The target is a YhcH/YjgK/YiaL family protein from Spirochaetota.

Target sequence: MIAATVADLPRYKGLGENLDRAIDWILEGSWKTWKEDGKLPIDGDRVFALFMHYDSKLPQDALFETHRNHIDIQMLLEGEELVEVRKDEGLEVAVPYVDDIELQNIPDDRSHVCVLKPGGALVLFPEDAHRPSMAYDGVPRPCRKMVLKVLL

Starting binder sequence: NNNSSENSSYSFYYDTLFKMIMALAKKLAKLMKNADDGDEKGRKKIKKTMRALIILFRMLMKLKYQ

The predicted pose of the binder on its target:
Amino acid sequence: MIAATVADLPRYKGLGENLDRAIDWILEGSWKTWKEDGKLPIDGDRVFALFMHYDSKLPQDALFETHRNHIDIQMLLEGEELVEVRKDEGLEVAVPYVDDIELQNIPDDRSHVCVLKPGGALVLFPEDAHRPSMAYDGVPRPCRKMVLKVLL
Amino acid sequence: NNNSSENSSYSFYYDTLFKMIMALAKKLAKLMKNADDGDEKGRKKIKKTMRALIILFRMLMKLKYQ
Repeated sequence: MIAATVADLPRYKGLGENLDRAIDWILEGSWKTWKEDGKLPIDGDRVFALFMHYDSKLPQDALFETHRNHIDIQMLLEGEELVEVRKDEGLEVAVPYVDDIELQNIPDDRSHVCVLKPGGALVLFPEDAHRPSMAYDGVPRPCRKMVLKVLL
Repeated sequence: NNNSSENSSYSFYYDTLFKMIMALAKKLAKLMKNADDGDEKGRKKIKKTMRALIILFRMLMKLKYQ
């Protein structure tokens, strides 16, 4: 995984053509004025953005997830949340794989916990199992998020 | 092509979430069929699967009424 500020994302170019395209699009800044939920194509099916709003979850209600075909670039536009990240090893399947998502049960041990807030970015590769959208203070609160889906 | 209808987060997540609930219901049925009274490990898996189903159903309901 990569945990960085949005401003520092250019340092991570050169890892893949579609990832470079996603980073360039983020730097162009058109997402800053986008207010609607939904899918925004950036480069056909290779790079697209998902905009969403939700209330953060109690940690016990946030499952781990993995993606096989896409890199996630997660950027919170409003609010704050916790995201737990670990290597995809020894996790018990909770929900079988569908539409590039597999969900895993929460293991008994803890992993790396990130605070995601405006100005930060989290780049998650297929090996990065992640448990997103958690309330950091135990109280569900409004969040707005952009997730770039980057085809491997 | 109508990109505005494709950009609805409700449409994008609803179908996937519904598929996940259906797959999880199938998994639950298999776990219940294979479990016996003395299988504590199987009972634990059933409880976790039921909890995951409740979580997904709550997410689906939030998307529909959001």

Nothing here was measured in the lab: the structures are predictions, and the effect of each mutation is judged from the computed interface.

## Step 1: Lys48→Gly

With Lys48→Gly, the binder is predicted to bind more weakly than the starting design, which remains the baseline. Lys48, on the binder's second helix, forms a salt bridge with Glu92 in a target loop. Glycine has no side chain to reach across, and the binder's Phe12 also loses its packing against target Lys39. The missing charge pair is the likeliest cause, though glycine's flexibility may also unsettle the helix.

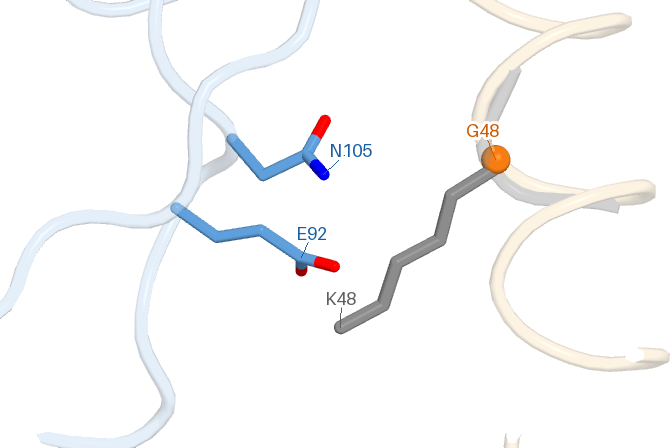
Lys48→Gly beside target Glu92 and Asn105, with the old side chain in gray, the new one in orange and target residues in blue. In every panel, a dashed line is a polar contact in that particular model; the text follows the consensus of the predictions, so the two can differ.

## Step 2: Ala23→Ile

Ala23→Ile is predicted to be advantageous and becomes part of the baseline. Alanine, on the first helix, only grazes target Pro96, whereas the larger isoleucine packs against it. Other contacts rearrange: the binder's Tyr13 trades target Met52 for Ile101, and the binder's Lys27 gives up its hydrogen bonds to the backbone of target Val93 and Ala94. Better nonpolar packing on the proline ring plausibly outweighs those losses.

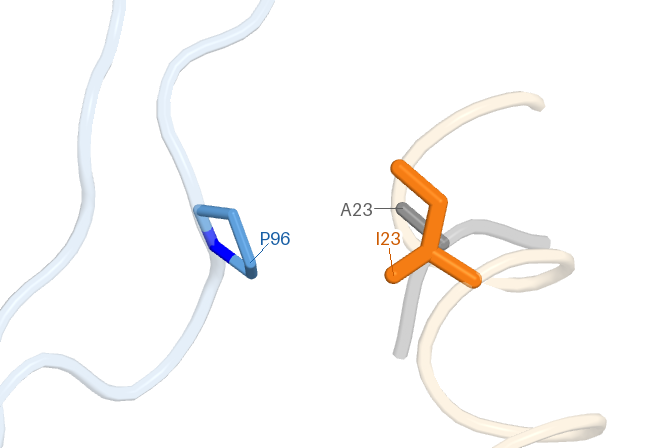
Ala23→Ile next to target Pro96.

## Step 3: Lys19→Glu

Lys19→Glu is predicted to be damaging, so the lysine stays. From the first helix, Lys19 lies against target Val98 and Asp99 and forms a salt bridge with the aspartate. Glutamate still packs on Val98, but it brings a negative charge close to Asp99. Exchanging an attraction for a repulsion probably accounts for the setback.

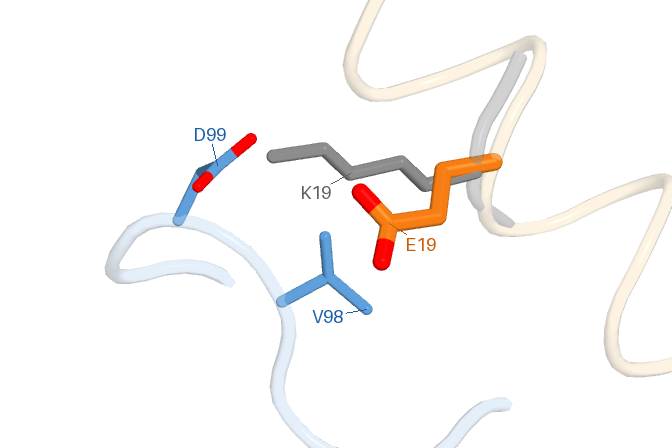
Lys19→Glu with target Val98 and Asp99.

## Step 4: Phe12→Leu

The Phe12→Leu variant is predicted to bind more weakly and is set aside. Phe12, early in the first helix, rests on target Phe48 and Leu50, while leucine finds no stable contact. The neighboring binder residue Tyr13 also comes away from target Leu50 and Ile101, and new packing between the binder's Gln66 and target Tyr54 does not compensate. Leucine is hydrophobic too, so this patch seems to need the reach or flat face of the ring.

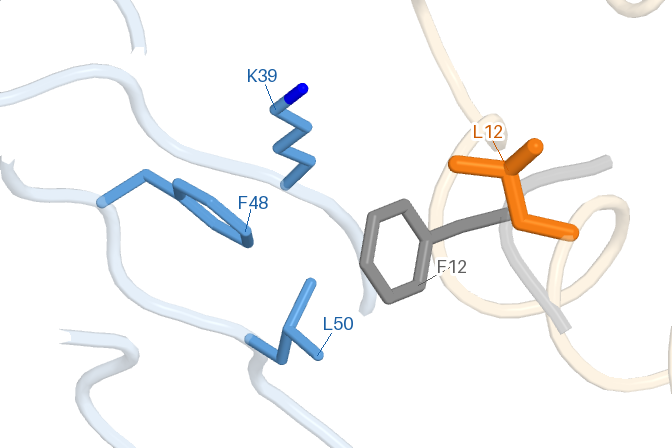
Phe12→Leu near target Lys39, Phe48 and Leu50.

## Step 5: Thr16→Ile

Weaker binding is predicted for Thr16→Ile, and the baseline keeps its threonine. This first-helix residue both packs against target Asp99 and hydrogen bonds to it. Isoleucine preserves the packing and extends it to target Ile101, but it has no hydroxyl to offer. Pressing a nonpolar group against a carboxylate that has just lost a partner apparently costs more than the added packing returns.

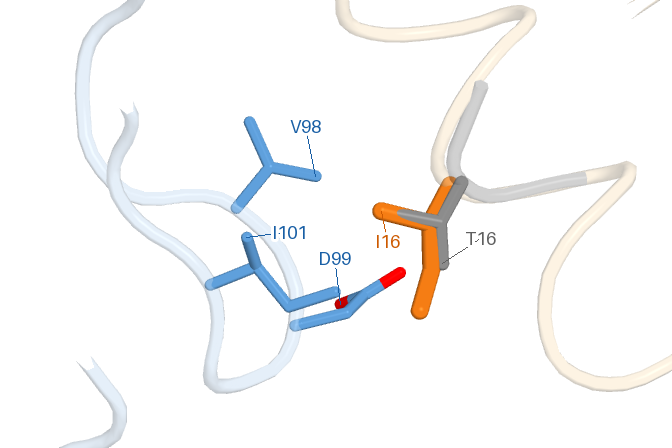
Thr16→Ile among target Val98, Asp99 and Ile101.

## Step 6: Met59→Glu

Met59→Glu gives a design that is predicted to bind more tightly, and it joins Ile23 in the baseline. Methionine, on the second helix, makes only glancing contact with Lys57 in a target loop. Glutamate forms a salt bridge with that lysine. The gain probably comes from giving a nearby positive charge a complementary partner in place of a side chain that was doing little.

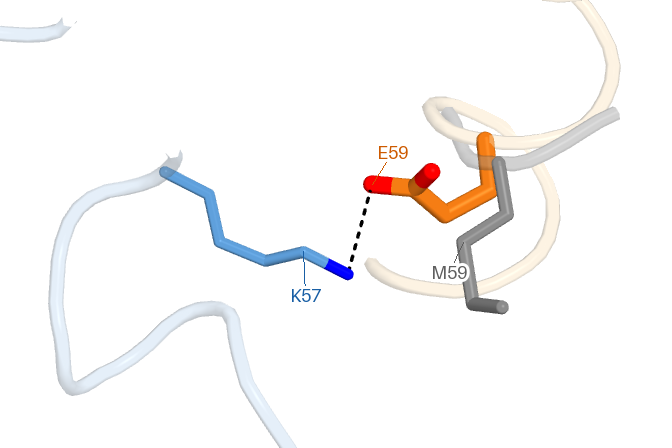
Met59→Glu beside target Lys57.

## Step 7: Asn2→Ser

Asn2→Ser is predicted to be neutral and is not carried forward. Position 2 lies in the binder's N-terminal loop, where neither residue holds a lasting contact with the target. Swapping one small polar side chain for another here gives the interface little to respond to.

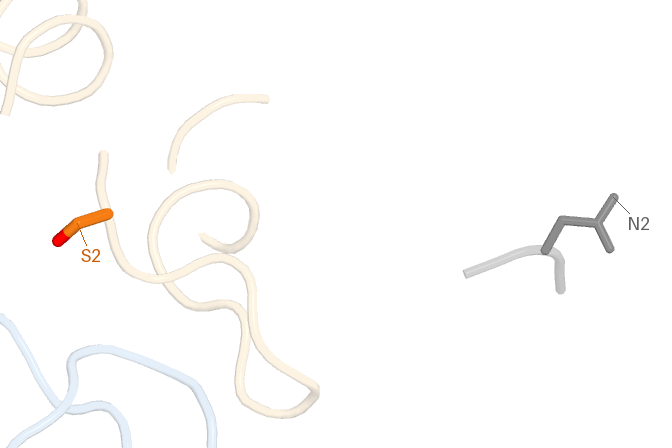
Asn2→Ser, with the old binder laid onto the new pose and no target residue close enough to draw.

## Step 8: Glu6→Ile

Predicted binding is essentially unchanged by Glu6→Ile, so the baseline stands. The mutation removes a charge and adds a hydrophobic group in the same loop, a considerable change in chemistry. Neither side chain engages the target consistently, which probably explains why it matters so little.

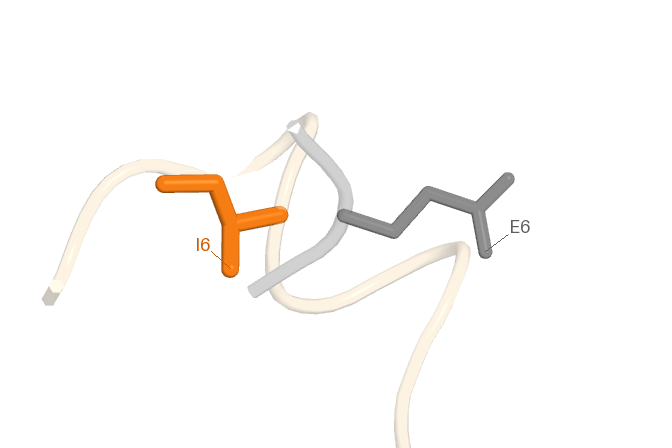
Glu6→Ile, with no target residue near enough to be shown.

## Step 9: Gln66→Glu

Gln66→Glu is predicted to weaken binding and is dropped. The binder's last residue packs on His53, in a target strand, and hydrogen bonds to its backbone. Glutamate keeps neither interaction. The two side chains are nearly the same shape, but glutamine's amide can donate a hydrogen bond and a carboxylate cannot. That difference, or the extra negative charge at the chain end, may be what releases the contact.

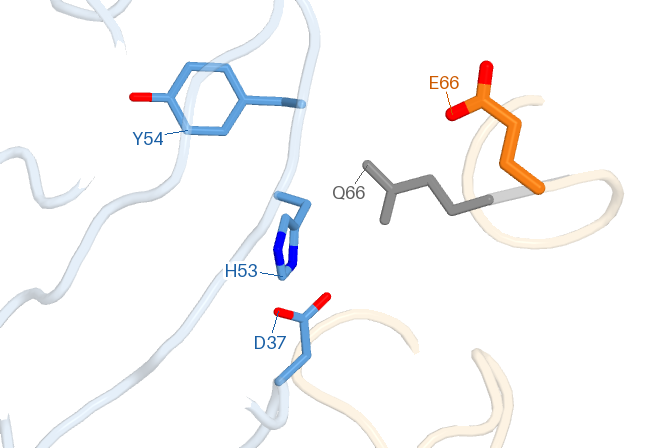
Gln66→Glu near target Asp37, His53 and Tyr54.

## Step 10: Ala25→Ile

Ala25→Ile is predicted to be tolerated without benefit, and the alanine is retained. Although it is the same substitution as at position 23, on the same helix, neither residue at 25 settles against the target. Residues two apart point to roughly opposite sides of a helix, so the added bulk presumably has no target surface to cover.

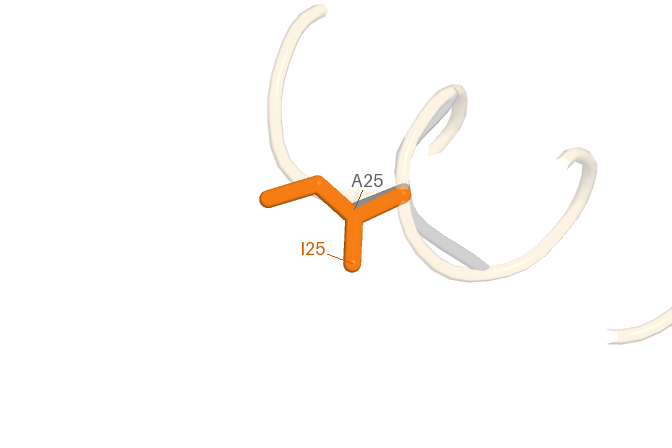
Ala25→Ile, with no target residue within drawing range.

## Step 11: Asn3→Ile

For Asn3→Ile, the prediction is no appreciable change, and the baseline stays as it is. Asparagine has no persistent target contact from this spot in the N-terminal loop, and isoleucine acquires none. As at position 6, making the loop more hydrophobic does not draw it into the interface.

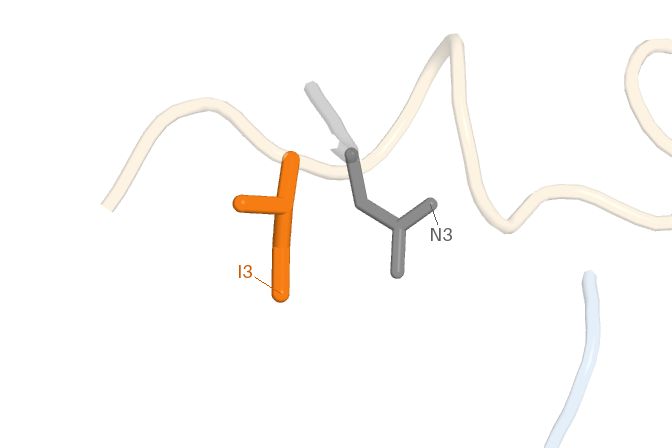
Asn3→Ile, with the old binder superposed on the new pose and no target residue close enough to show.

## Step 12: Lys19→Leu

With Lys19→Leu, the binder is predicted to bind far more weakly, and Lys19 is again kept. Leucine loses the salt bridge to target Asp99 and only brushes Val98 and Asp99, where lysine packed against them. The binder's pose shifts, and its Gln66 loses the hydrogen bond to the backbone of target His53.

Since an uncharged residue also does badly here, repulsion cannot be the whole explanation at this position. Both replacements remove the salt bridge, but glutamate at least keeps the packing on Val98. Lysine therefore seems to help hold the binder in place with both its charged tip and its long aliphatic stem.

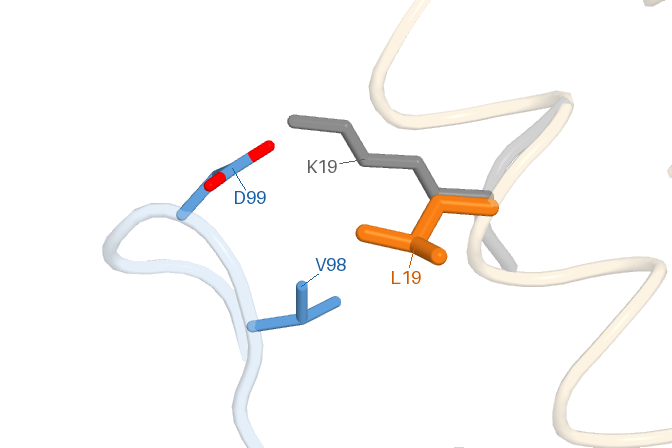
Lys19→Leu with target Val98 and Asp99.

## Step 13: Leu56→Phe

Leu56→Phe is predicted to be severely damaging and is discarded. In the baseline, this second-helix leucine only lightly touches target Val95 and Leu103. With phenylalanine, the binder can no longer be placed on the target with confidence, so there are no reliable new contacts to compare. The rigid ring may be too large for the space, or it may disturb the packing between the binder's helices, but the contacts do not settle this.

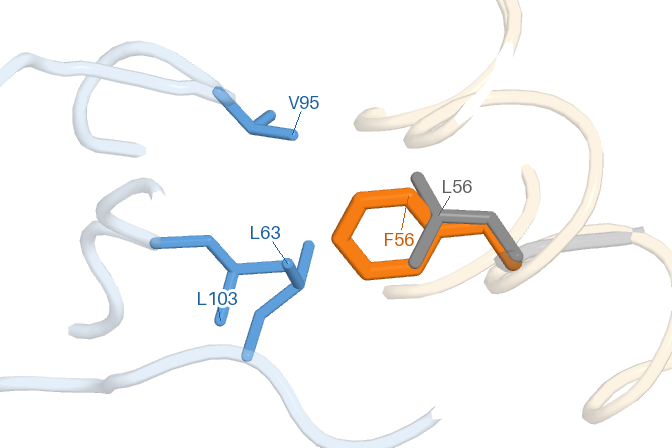
Leu56→Phe, with the variant laid onto the earlier design's pose, near target Leu63, Val95 and Leu103.

## Step 14: Ser8→Gly

Ser8→Gly leaves predicted binding about where it was and is not adopted. Serine, in the loop just before the first helix, skims target Lys39, and glycine has no regular contact at all. So faint a touch was probably contributing little.

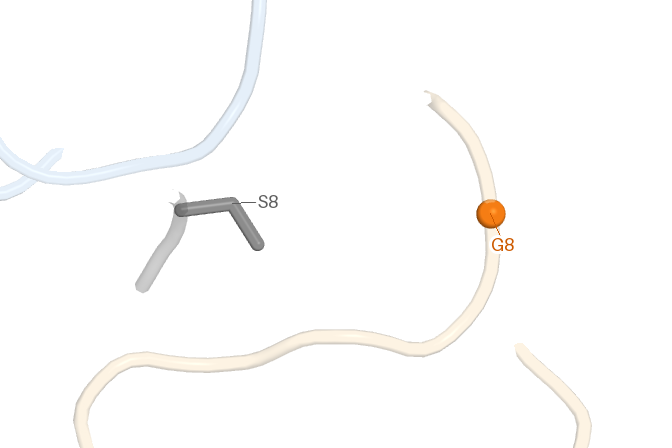
Ser8→Gly, with the old binder laid onto the new pose and no target residue near enough to draw.

## Step 15: Ser9→Thr

Ser9→Thr is predicted to be tolerated, with no real gain, so serine remains. At the start of the first helix, Ser9 packs on target Gly38. Threonine instead hydrogen bonds to the backbone of target Phe51. One modest contact replaces another, and the two appear to be worth about the same.

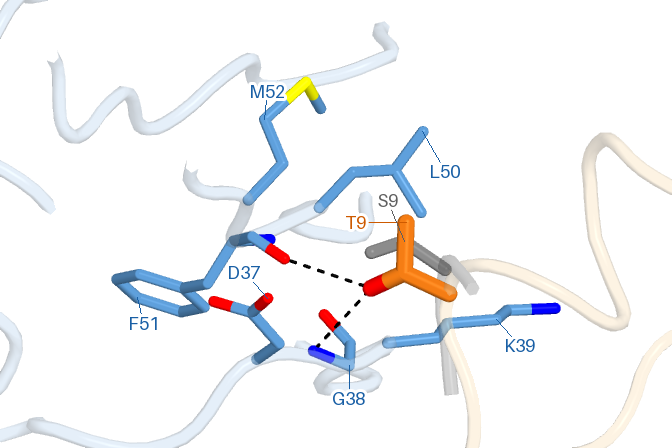
Ser9→Thr among target Asp37, Gly38, Lys39, Leu50, Phe51 and Met52.

## Step 16: Arg58→Tyr

Arg58→Tyr makes little difference to predicted binding, and the baseline keeps arginine. From the second helix, Arg58 forms a salt bridge with target Asp61, whereas tyrosine has no stable partner on the target. The contacts do not explain why this charge pair is dispensable when others are not, and its presence in a model is clearly no guarantee that it matters.

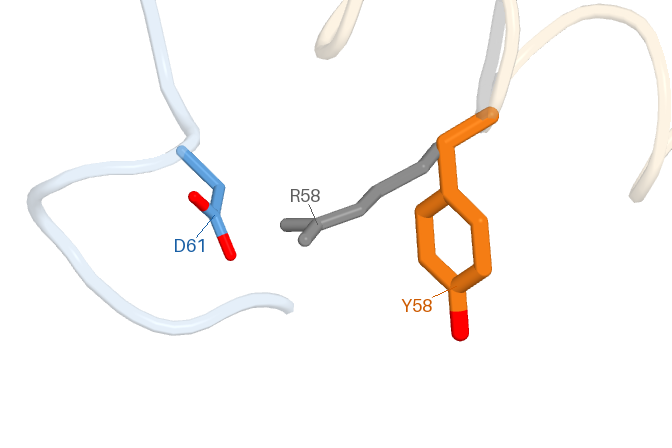
Arg58→Tyr beside target Asp61.

## The final design

The best design of the run carries Ala23→Ile + Met59→Glu. It is predicted to bind much more tightly than the starting binder, and its interface is modelled with confidence.

Final binder sequence: NNNSSENSSYSFYYDTLFKMIMILAKKLAKLMKNADDGDEKGRKKIKKTMRALIILFRELMKLKYQ

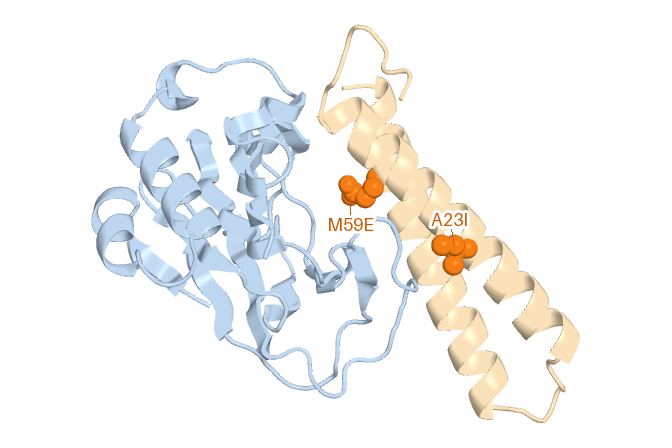
The whole final complex, with the target in pale blue, the binder in pale orange and the side chains that differ from the start as orange spheres.

## What this target wants

The predictions favor a first helix that matches the target's Val95 to Leu103 stretch, with nonpolar side chains over its hydrophobic residues and polar partners for Asp99. Binder Ile23 covers target Pro96 and Val98, and serves better than alanine. Binder Met20 packs on target Val95, Val98, Ile101 and Leu103, and binder Leu24 on Val95, though neither was varied. Facing Asp99, the binder does best with a hydrogen-bonding side chain at 16 and a long, positive one at 19. Phenylalanine is preferred over leucine at binder position 12, even though its packing is not among the final model's steady contacts.

On the second helix, the predictions favor complementary charges: binder Lys48 for target Glu92 and binder Glu59 for target Lys57. Binder Ile55, also untested, packs on target Asp61 and Leu63, while the salt bridge from binder Arg58 appears optional. At the C terminus, a neutral amide at 66 suits target His53 and its backbone.

The changes to avoid are acidic or purely hydrophobic replacements facing target Asp99, glycine at binder position 48, a carboxylate at 66 and, especially, phenylalanine at 56, where a light contact does not mean there is room to grow. The mutations tried at binder positions 2, 3, 6, 8, 9 and 25 make little predicted difference. The predicted gains come where a side chain already grazes the target and its replacement matches the chemistry of the residue it faces.